The target was a lipocalin-like domain-containing protein from Chryseobacterium, possibly a single domain of it: MIKKTLFLSIATLSLFACNNDDNDNNQKIEASIVGKWQPSKYMAYSGKDGSIIASESSDANVCDKKGFIDIAANGKIHEISYYGNAESECKLDTDTTTDYTYDASSKTIQVKYDGSTEVSTIKKLTATELEVIQELTDVNGDGIKDEITAIYKRL

The starting binder was a nanobody (VHH): QVQLVESGGGLVQPGGSLRLSCAASGFTFSSFQMTWVRQAPGKGPEWIATIFANGLAIYDDSTKGRFTISRDNAKNTLYLQMTSLKPEDTALYYCAKRSLEQIVGVGDYFAYRGPGTQVTVSS

Predicted structure:
């Protein structure tokens, strides 16, 4: 008596950004959101004309700089931060893992925290940079909401 | 060790004003974004305002125009000036050092926060 198992073949290749230098192709290969990221800058852009209102490094002491975000292909984000005044004294502050989805067509990332879902628009994604619009608010008084962004560098 | 200690809360009548202070130590205060958050009984935390190291401030729409966040980097002190207070503003008010690792939203992760100061608005 031989039981035959029905093979449901859904061959989903997990595709990451490829380094393809084809100058004859006008299509851009988008960088993957997957990887380890570290905060670098905060920006404010005018909603009126896109000019830079403010720029600020996220520079922090040695312990804050040990923090990172690990966006995994399995749909998990791992966020780690540290506190302290010297590298030998850095203590774990936060260590959280949340579920995320990313929609490349709308350039939105959706993260599920306990009891809530947060959605943010990706302003820029390259091989080395991830820029996220974290807030829309009028900061220069012209009555038009401005973009407040965080820039992360790939580790 | 990061320490944040809030003060300046109290009982005030509707329409009144209060100035909250947050004394900070254990980190380079002048290098960090700082945040005010409040929590009313039976509710989750509510983001109020964030001030950047350079003094740029952003506000939640519910308090914009009534509340002003400011900082004095020489004194390692964060402030919240509240005016036109309403009963709905009754809450425990915390200052917080923002986590730089949160990727979506403004995000009010409270890993570095004080014990809070109570604001009660009632007749």
């Amino acid at each position: 008596m031989i039981k035959k198992t029905l093979f449901l073949s859904i061959a989903t290749l997990s595709l990451f950004a490829c380094n393809n230098d084809d100058n004859d192709n006008n299509q851009k290969i988008e960088a993957s959101i997957v990887g380890k990221w570290q905060p670098s800058k905060y920006m404010a852009y005018s909603g009126k004309d896109g000019s830079i209102i403010a720029s600020e490094s996220s520079d922090a002491n040695v312990c804050d700089k040990k923090g990172f975000i690990d966006i995994a292909a399995n749909g998990k984000i791992h966020e780690i931060s540290y506190y302290g005044n010297a590298e030998s004294e850095c203590k774990l502050d936060t260590d959280t893992t949340t579920d995320y989805t990313y929609d490349a067509s709308s350039k939105t990332i959706q993260v599920k925290y306990d009891g809530s879902t947060e959605v943010s628009t990706i302003k820029k994604l390259t091989a080395t940079e991830l820029e996220v619009i974290q807030e829309l608010t009028d900061v220069n008084g012209d009555g038009i909401k401005d973009e407040i962004t965080a820039i992360y560098k790939r580790l | 060790q990061v320490q944040l200690v809030e003060s300046g809360g109290g009982l005030v009548q509707p329409g009144g004003s209060l100035r909250l202070s947050c004394a900070a130590s254990g980190f380079t205060f002048s290098s960090f974004q700082m945040t005010w958050v409040r929590q009313a009984p039976g509710k989750g935390p509510e983001w109020i305002a964030t001030i950047f190291a350079n003094g740029l401030a952003i506000y939640d729409d519910s308090t914009k125009g009534r509340f002003t966040i400011s900082r004095d980097n020489a004194k390692n002190t964060l402030y919240l000036q509240m005016t036109s207070l309403k009963p709905e503003d009754t809450a425990l008010y915390y200052c917080a050092k923002r986590s730089l690792e949160q990727i979506v939203g403004v995000g009010d992760y409270f890993a570095y926060r004080g014990p809070g100061t109570q604001v009660t608005v009632s007749s």

The site lay mostly on the target's β-strands. The nanobody's CDR3 loop reached from target Pro39 and Tyr42 to a hydrophobic group that included Ile69, Val111 and Val132, while CDR2 met target Tyr42, Glu56, Ile148 and the stretch from Glu135 to Val139. Residues are numbered sequentially along each chain, without an antibody numbering scheme. All structures and binding outcomes here were computed, not measured. Each variant was built on and compared with the best design so far, called the reference.

## Variant 1: K97N/Q102H

In CDR3, Lys97 only grazed target Asp64, while the backbone of Gln102 hydrogen-bonded to target Gln134 and Tyr152. The predicted effect of replacing both was unfavorable. The variant could not be placed reliably on the target, so no new contacts could be read, and neither replacement could be singled out.

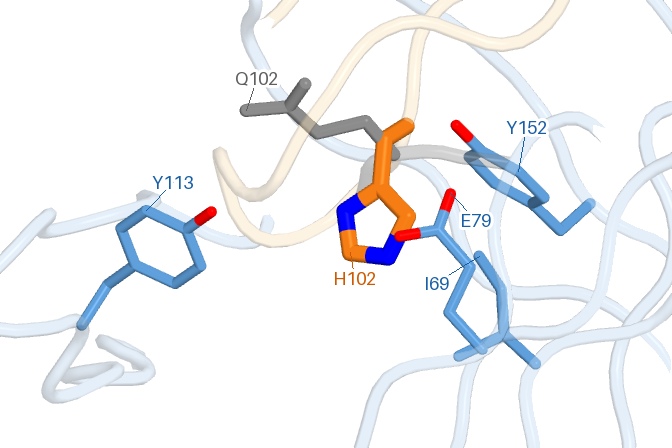
Q102H is shown near target Ile69, Glu79, Tyr113 and Tyr152, with the old side chain gray, the new one orange and target residues blue. Dashes in these pictures mark polar contacts in a single prediction; the description keeps to bonds found in a majority of the models.

## Variant 2: Q33H/L56V

Gln33 in CDR1 rested against target Tyr42, and Leu56 in CDR2 against target Val139. This binder was predicted to bind much more weakly than the reference, and its position was uncertain. Shortening the leucine or introducing a rigid histidine ring may have spoiled the fit.

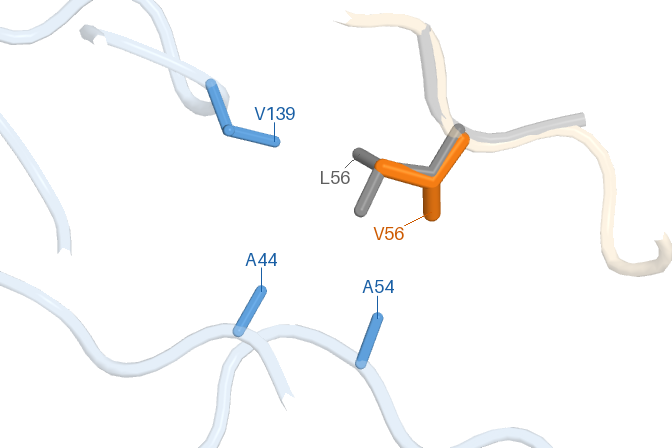
L56V is shown with target Ala44, Ala54 and Val139.

## Variant 3: F52L/E101W

Phe52 in CDR2 lay against target Tyr42, Glu56 and Ile148, and Glu101 in CDR3 against target Gly67, Phe68 and Ser81. The prediction marked this as a far worse binder, with no dependable arrangement of the complex. Losing a ring at one position and adding a bulky indole at the other were both plausible causes.

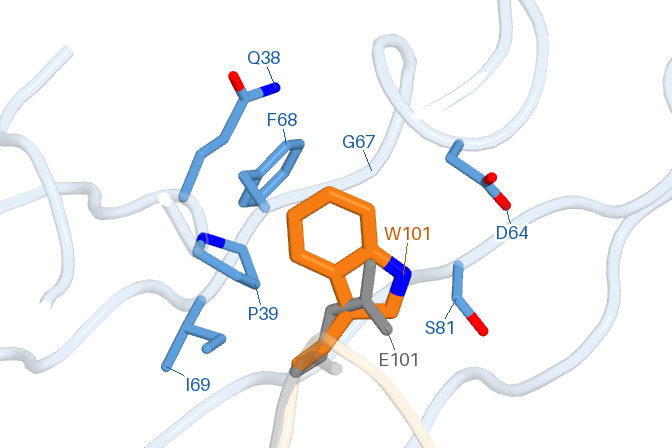
E101W is shown among target residues including Pro39, Gly67, Phe68 and Ser81.

## Variant 4: F52L

Here only Phe52, the ring touching target Tyr42, Glu56 and Ile148, was replaced. The computed effect on binding was unfavorable. Leu52 kept the Glu56 contact but lost the other two, suggesting that a smaller hydrophobic side chain could not span this patch. The milder loss than in variant 3 implied that E101W had added harm there.

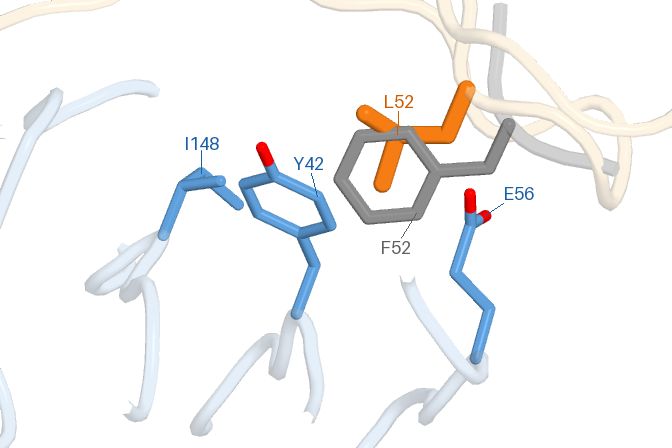
F52L is shown with target Tyr42, Glu56 and Ile148.

## Variant 5: I58S/Y109H

Ile58 in CDR2 contacted target Glu135, Thr137 and Ile148, and Tyr109 in CDR3 touched target Thr94. This binder was expected to bind about as strongly as the reference, and it was not carried forward.

Ser58 kept the Thr137 contact and hydrogen-bonded to Glu135, while His109 met target Tyr113. Elsewhere, binder Ile103 gained contact with target Ile109, and binder Phe52 lost target Tyr42. Gains and losses may have balanced, although the separate effects of the replacements were unknown.

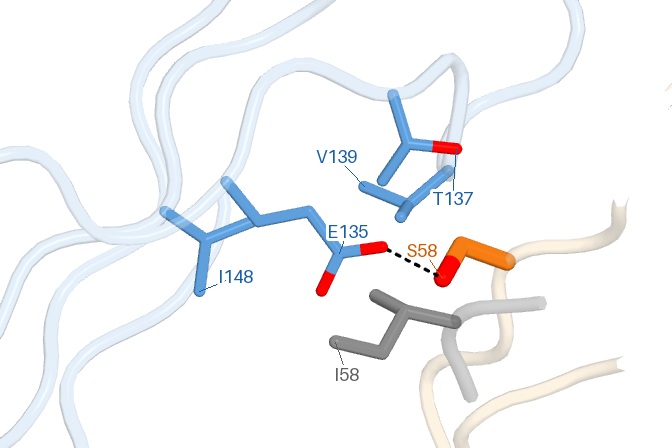
I58S is shown with target Glu135, Thr137, Val139 and Ile148.

## Variant 6: Q102E

Gln102, whose backbone bonded to target Gln134 and Tyr152, became an acid of almost the same shape. The prediction pointed to a worse binder and gave no trustworthy placement. Repulsion from nearby target Glu79 was a possible reason.

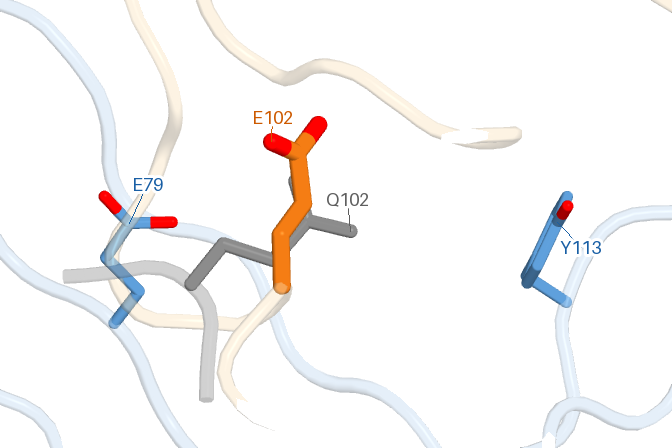
Q102E is shown with target Glu79 and Tyr113.

## Variant 7: F52I/I58T

Both original CDR2 residues touched target Ile148, with Phe52 also reaching target Tyr42 and Glu56, and Ile58 reaching target Glu135 and Thr137. The modelled effect on binding was strongly unfavorable. The geometry was unresolved, but trimming two hydrophobic side chains around one target residue may have undermined the loop's packing.

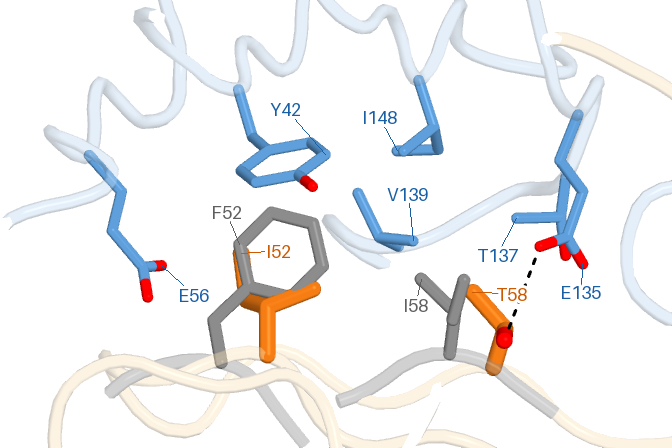
F52I and I58T are shown with target Tyr42, Glu56, Glu135, Thr137, Val139 and Ile148.

## Variant 8: F52Y/V104A

This pair added a hydroxyl to Phe52, beside target Tyr42, Glu56 and Ile148, and shortened Val104 in CDR3, which nestled among target Ile109, Val111, Tyr113, Glu118 and Ser120. Predicted binding was far weaker than for the reference, and no reliable complex emerged. Alanine may have left a gap, or the hydroxyl may have fitted poorly; the pair could not distinguish these causes.

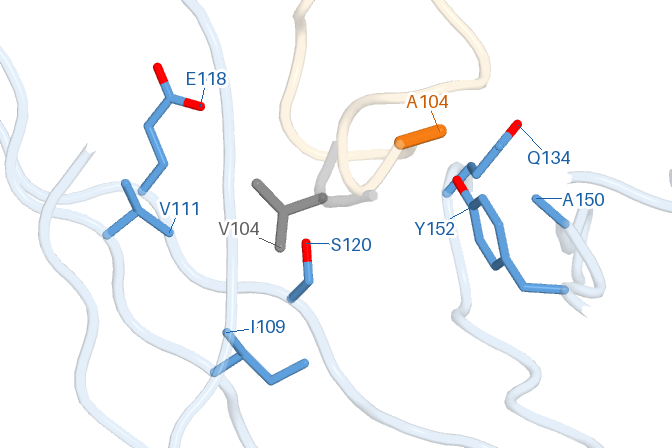
V104A is shown among target residues including Ile109, Val111, Glu118 and Ser120.

## Variant 9: F52I

Isoleucine replaced Phe52 beside target Tyr42, Glu56 and Ile148, this time as the only change. By prediction, this was a much worse binder, too uncertainly placed to show contacts. F52I alone was therefore enough for a large loss like that of variant 7. Isoleucine fared worse than leucine, perhaps because branching next to the backbone compounded the loss of the flat ring.

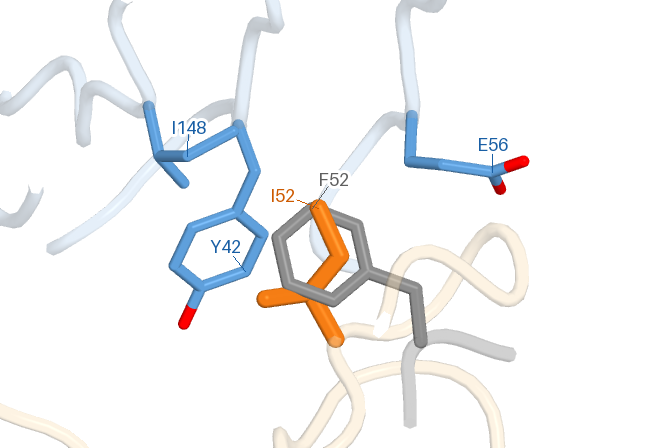
F52I is shown with target Tyr42, Glu56 and Ile148.

## Variant 10: Q102V

Valine took the place of Gln102, which held target Gln134 and Tyr152 through its backbone. The predicted effect was strongly unfavorable, and the binding geometry was unsettled. Backbone hydrogen bonds depend on loop shape, which a β-branched residue can alter. Together with Q102E, this suggested a preference for a flexible, polar, uncharged side chain.

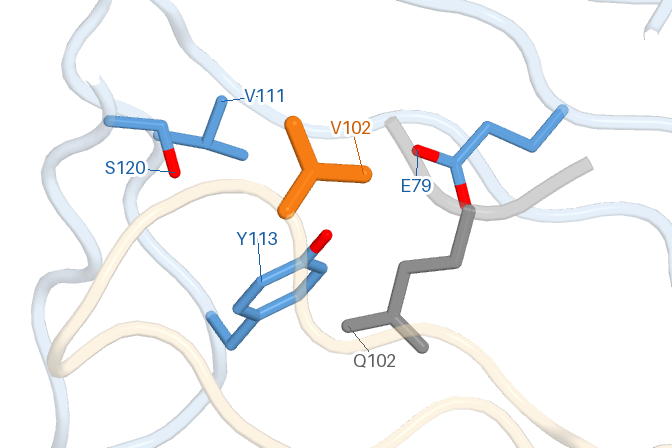
Q102V is laid onto the reference's pose, with target Glu79, Val111, Tyr113 and Ser120.

## Variant 11: L100R

Leu100 in CDR3 sat against target Pro39, Tyr42 and Ser58. This binder was predicted to bind more strongly than the reference, and it became the new reference.

Arg100 gave up Tyr42 but retained Pro39 and Ser58, adding a hydrogen bond to the Ser58 backbone and a salt bridge with target Asp64. Binder Asn54 and Glu101 also gained packing against target Glu56 and Pro39, respectively. Arginine probably suited this spot because its hydrocarbon stem could pack while its charged tip reached the acid.

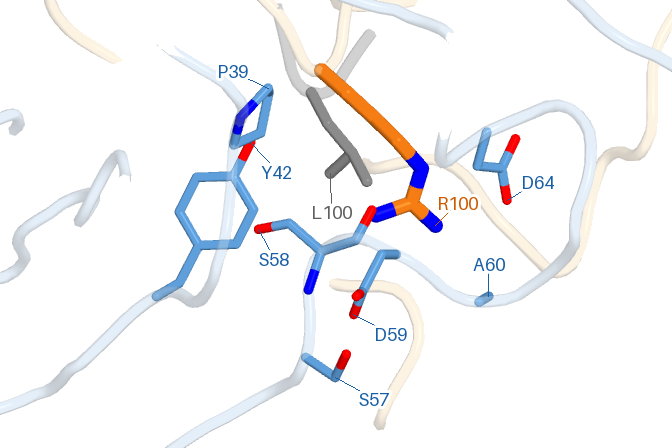
L100R is shown among target residues including Pro39, Tyr42, Ser58 and Asp64.

## Variant 12: N54I/R100M

Asn54 in CDR2 hydrogen-bonded to the backbone of target Ser55 and, through its own backbone, to target Glu56. Arg100 held the salt bridge to target Asp64. The computation marked the double replacement as a far worse binder and offered no credible pose. Both positions had lost polar groups, so either could have contributed.

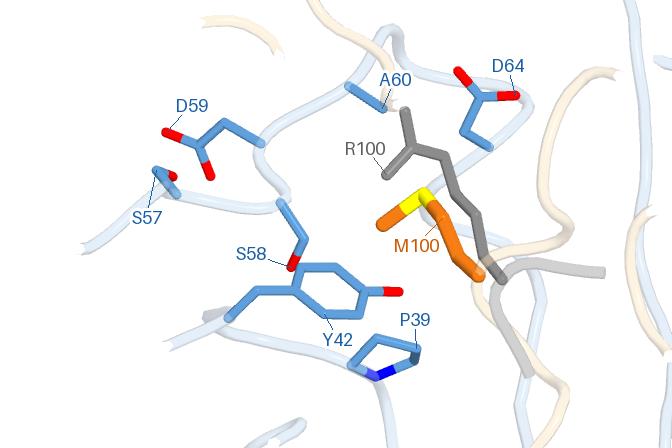
R100M is shown among target residues including Pro39, Ser58, Asp59 and Asp64.

## Variant 13: R100M

Only Arg100, the partner of target Pro39, Ser58 and Asp64, was replaced. The expected effect on binding was unfavorable.

Met100 touched target Pro39, Lys41, Tyr42, Ser58, Ala150 and Tyr152, and its backbone bonded to Tyr152. However, the Asp64 salt bridge disappeared, as did one between binder Asp61 and target Lys145. Broader packing apparently could not substitute for charge pairing. The larger loss in variant 12 suggested an additional cost from N54I.

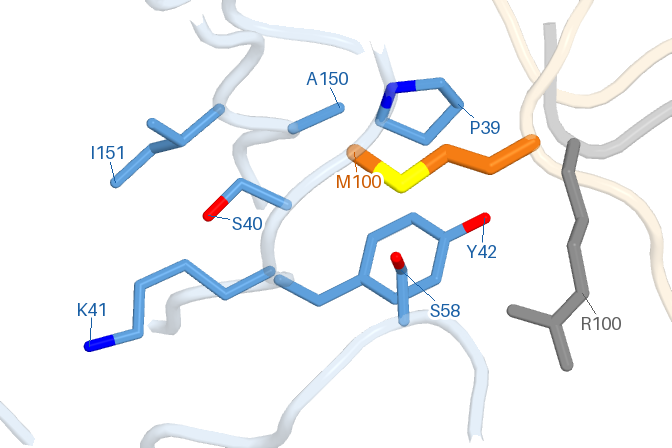
R100M is shown among target residues including Pro39, Lys41, Tyr42 and Ala150.

## Variant 14: F52L

With Arg100 in the reference, Phe52 still contacted target Tyr42, Glu56 and Ile148. The leucine variant was modelled as binding more weakly. Leu52 made no consistent contact, and binder Ile58 and Val106 lost target Val139 and Glu135, respectively, although binder Glu101 gained target Ile69. The gain in CDR3 had apparently not made the CDR2 ring dispensable.

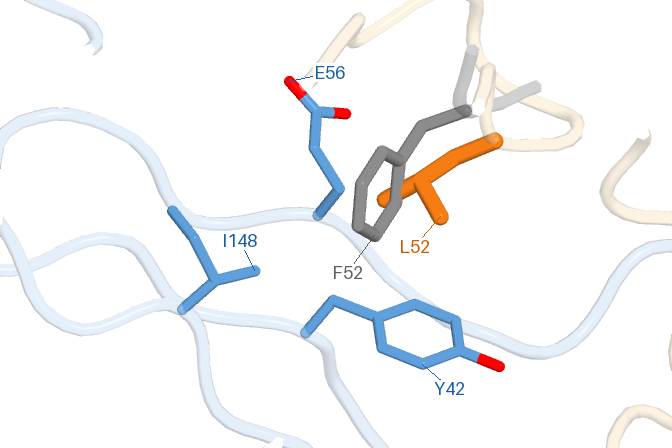
F52L is shown beside target Tyr42, Glu56 and Ile148.

## Variant 15: I58L/R100L

Ile58 lay across target Glu135, Thr137, Val139 and Ile148, and Arg100, here returned to leucine, paired with target Asp64. The prediction indicated a much worse binder with no well-defined placement. Undoing L100R probably explained some of the loss, and altered branching at position 58 may have added to it.

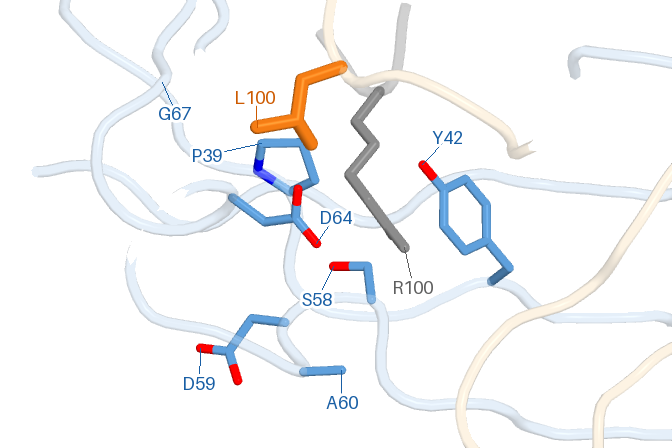
R100L is shown among target residues including Pro39, Tyr42, Ser58 and Asp64.

## Variant 16: N54R/I103L

Asn54 bonded to target Ser55 and Glu56, while Ile103 in CDR3 touched target Ile69 and Val132. The predicted effect was favorable, and both replacements joined Arg100 in the reference.

Arg54 lost the Ser55 bond but kept its backbone bond and packing with Glu56. Leu103 contacted target Ile69 and Tyr152, and its backbone bonded to target Ser120. A positive charge near an acidic surface or a better-seated CDR3 could have helped, but neither replacement was tested alone.

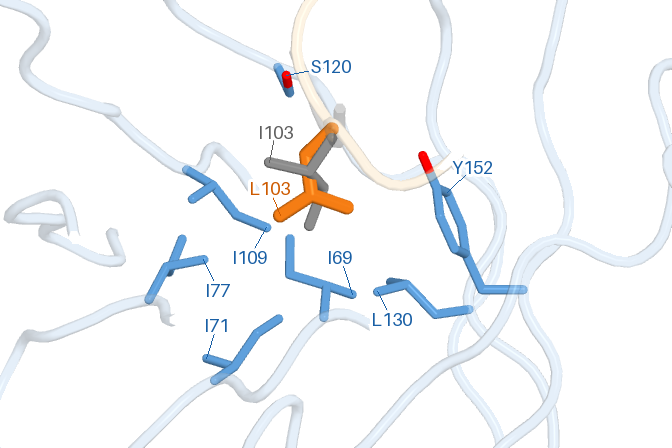
I103L is shown among target residues including Ile69, Ser120, Leu130 and Tyr152.

## Variant 17: A111D

Ala111 in CDR3 had no lasting contact with the target. This binder was computed to bind more strongly than the reference, and A111D was carried forward.

Asp111 hydrogen-bonded to target Thr94, despite lying near the like charge of target Asp93. Binder Phe32 gained contact with Asp93 and the backbone of binder Gln102 bonded to target Gln134, while binder Thr28 lost its bond to target Asn85. The new interactions may have outweighed the repulsion, though the contacts did not fully explain the result.

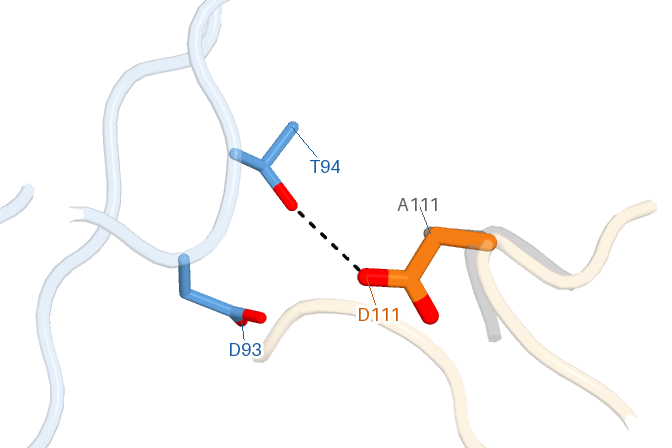
A111D is shown with target Asp93 and Thr94.

## Variant 18: I58S

Serine replaced Ile58, which covered target Glu135, Thr137, Val139 and Ile148. The prediction marked this as a far worse binder.

Ser58 bonded to Glu135 and touched Thr137 but lost both hydrophobic partners. The nanobody shifted, and its Gly26, Ser31 and Phe32 lost contacts with target Tyr83, Asp64 and Asp93, respectively. Ile58 thus seemed to steady this pose. The same replacement had been tolerated in variant 5, perhaps because of Y109H or the different reference.

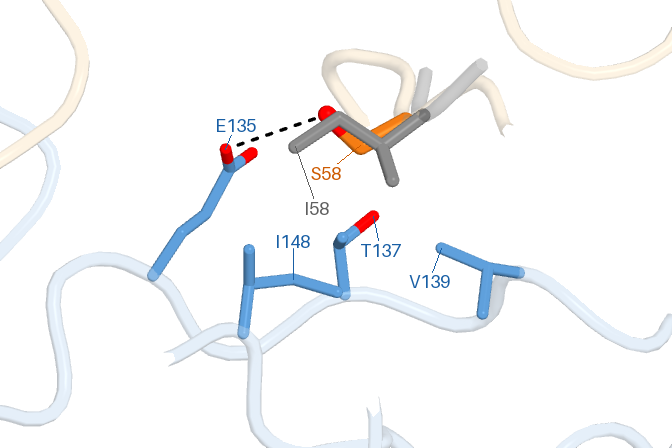
I58S is shown beside target Glu135, Thr137, Val139 and Ile148.

## The resulting design

The best design was variant 17, which carried N54R/L100R/I103L/A111D and was predicted to bind far better than the start: QVQLVESGGGLVQPGGSLRLSCAASGFTFSSFQMTWVRQAPGKGPEWIATIFARGLAIYDDSTKGRFTISRDNAKNTLYLQMTSLKPEDTALYYCAKRSREQLVGVGDYFDYRGPGTQVTVSS

Its interface was modelled with confidence and included salt bridges from binder Arg54, Asp61, Lys97 and Arg100 to target Asp59, Lys145, Asp93 and Asp64, respectively.

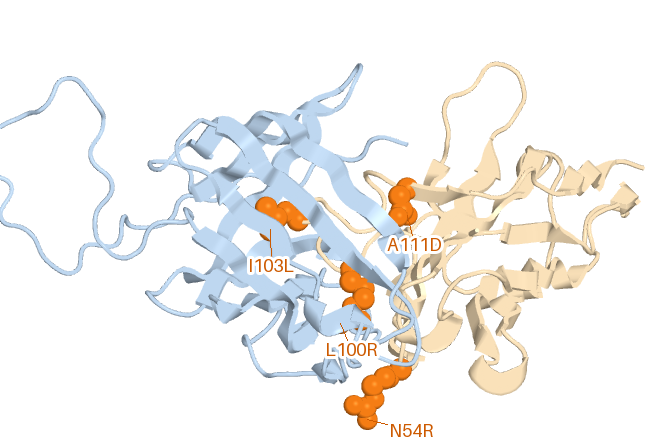
The whole final complex is shown with the target pale blue, the binder pale orange and side chains that differ from the start as orange spheres.

## What the target favored

The predictions favored hydrophobic anchors in CDR2 and CDR3, supported by positive charges facing target acids. In CDR2, that meant phenylalanine at 52 against target Tyr42 and Ile148, and isoleucine at 58 against target Val139 and Ile148. In CDR3, it meant arginine at 100 to reach target Asp64, neutral glutamine at 102, and aspartate at 111 to bond with target Thr94. Arg54 and Leu103 were favored as a pair, while support for keeping Glu101 and Val104 came only from their contacts and from double replacements.

The predictions argued against aliphatic side chains at 52, uncharged hydrophobic ones at 100, and an acid or valine at 102. They also disfavored shrinking Ile58 to serine in the final design, where a new hydrogen bond did not appear to repay the lost packing.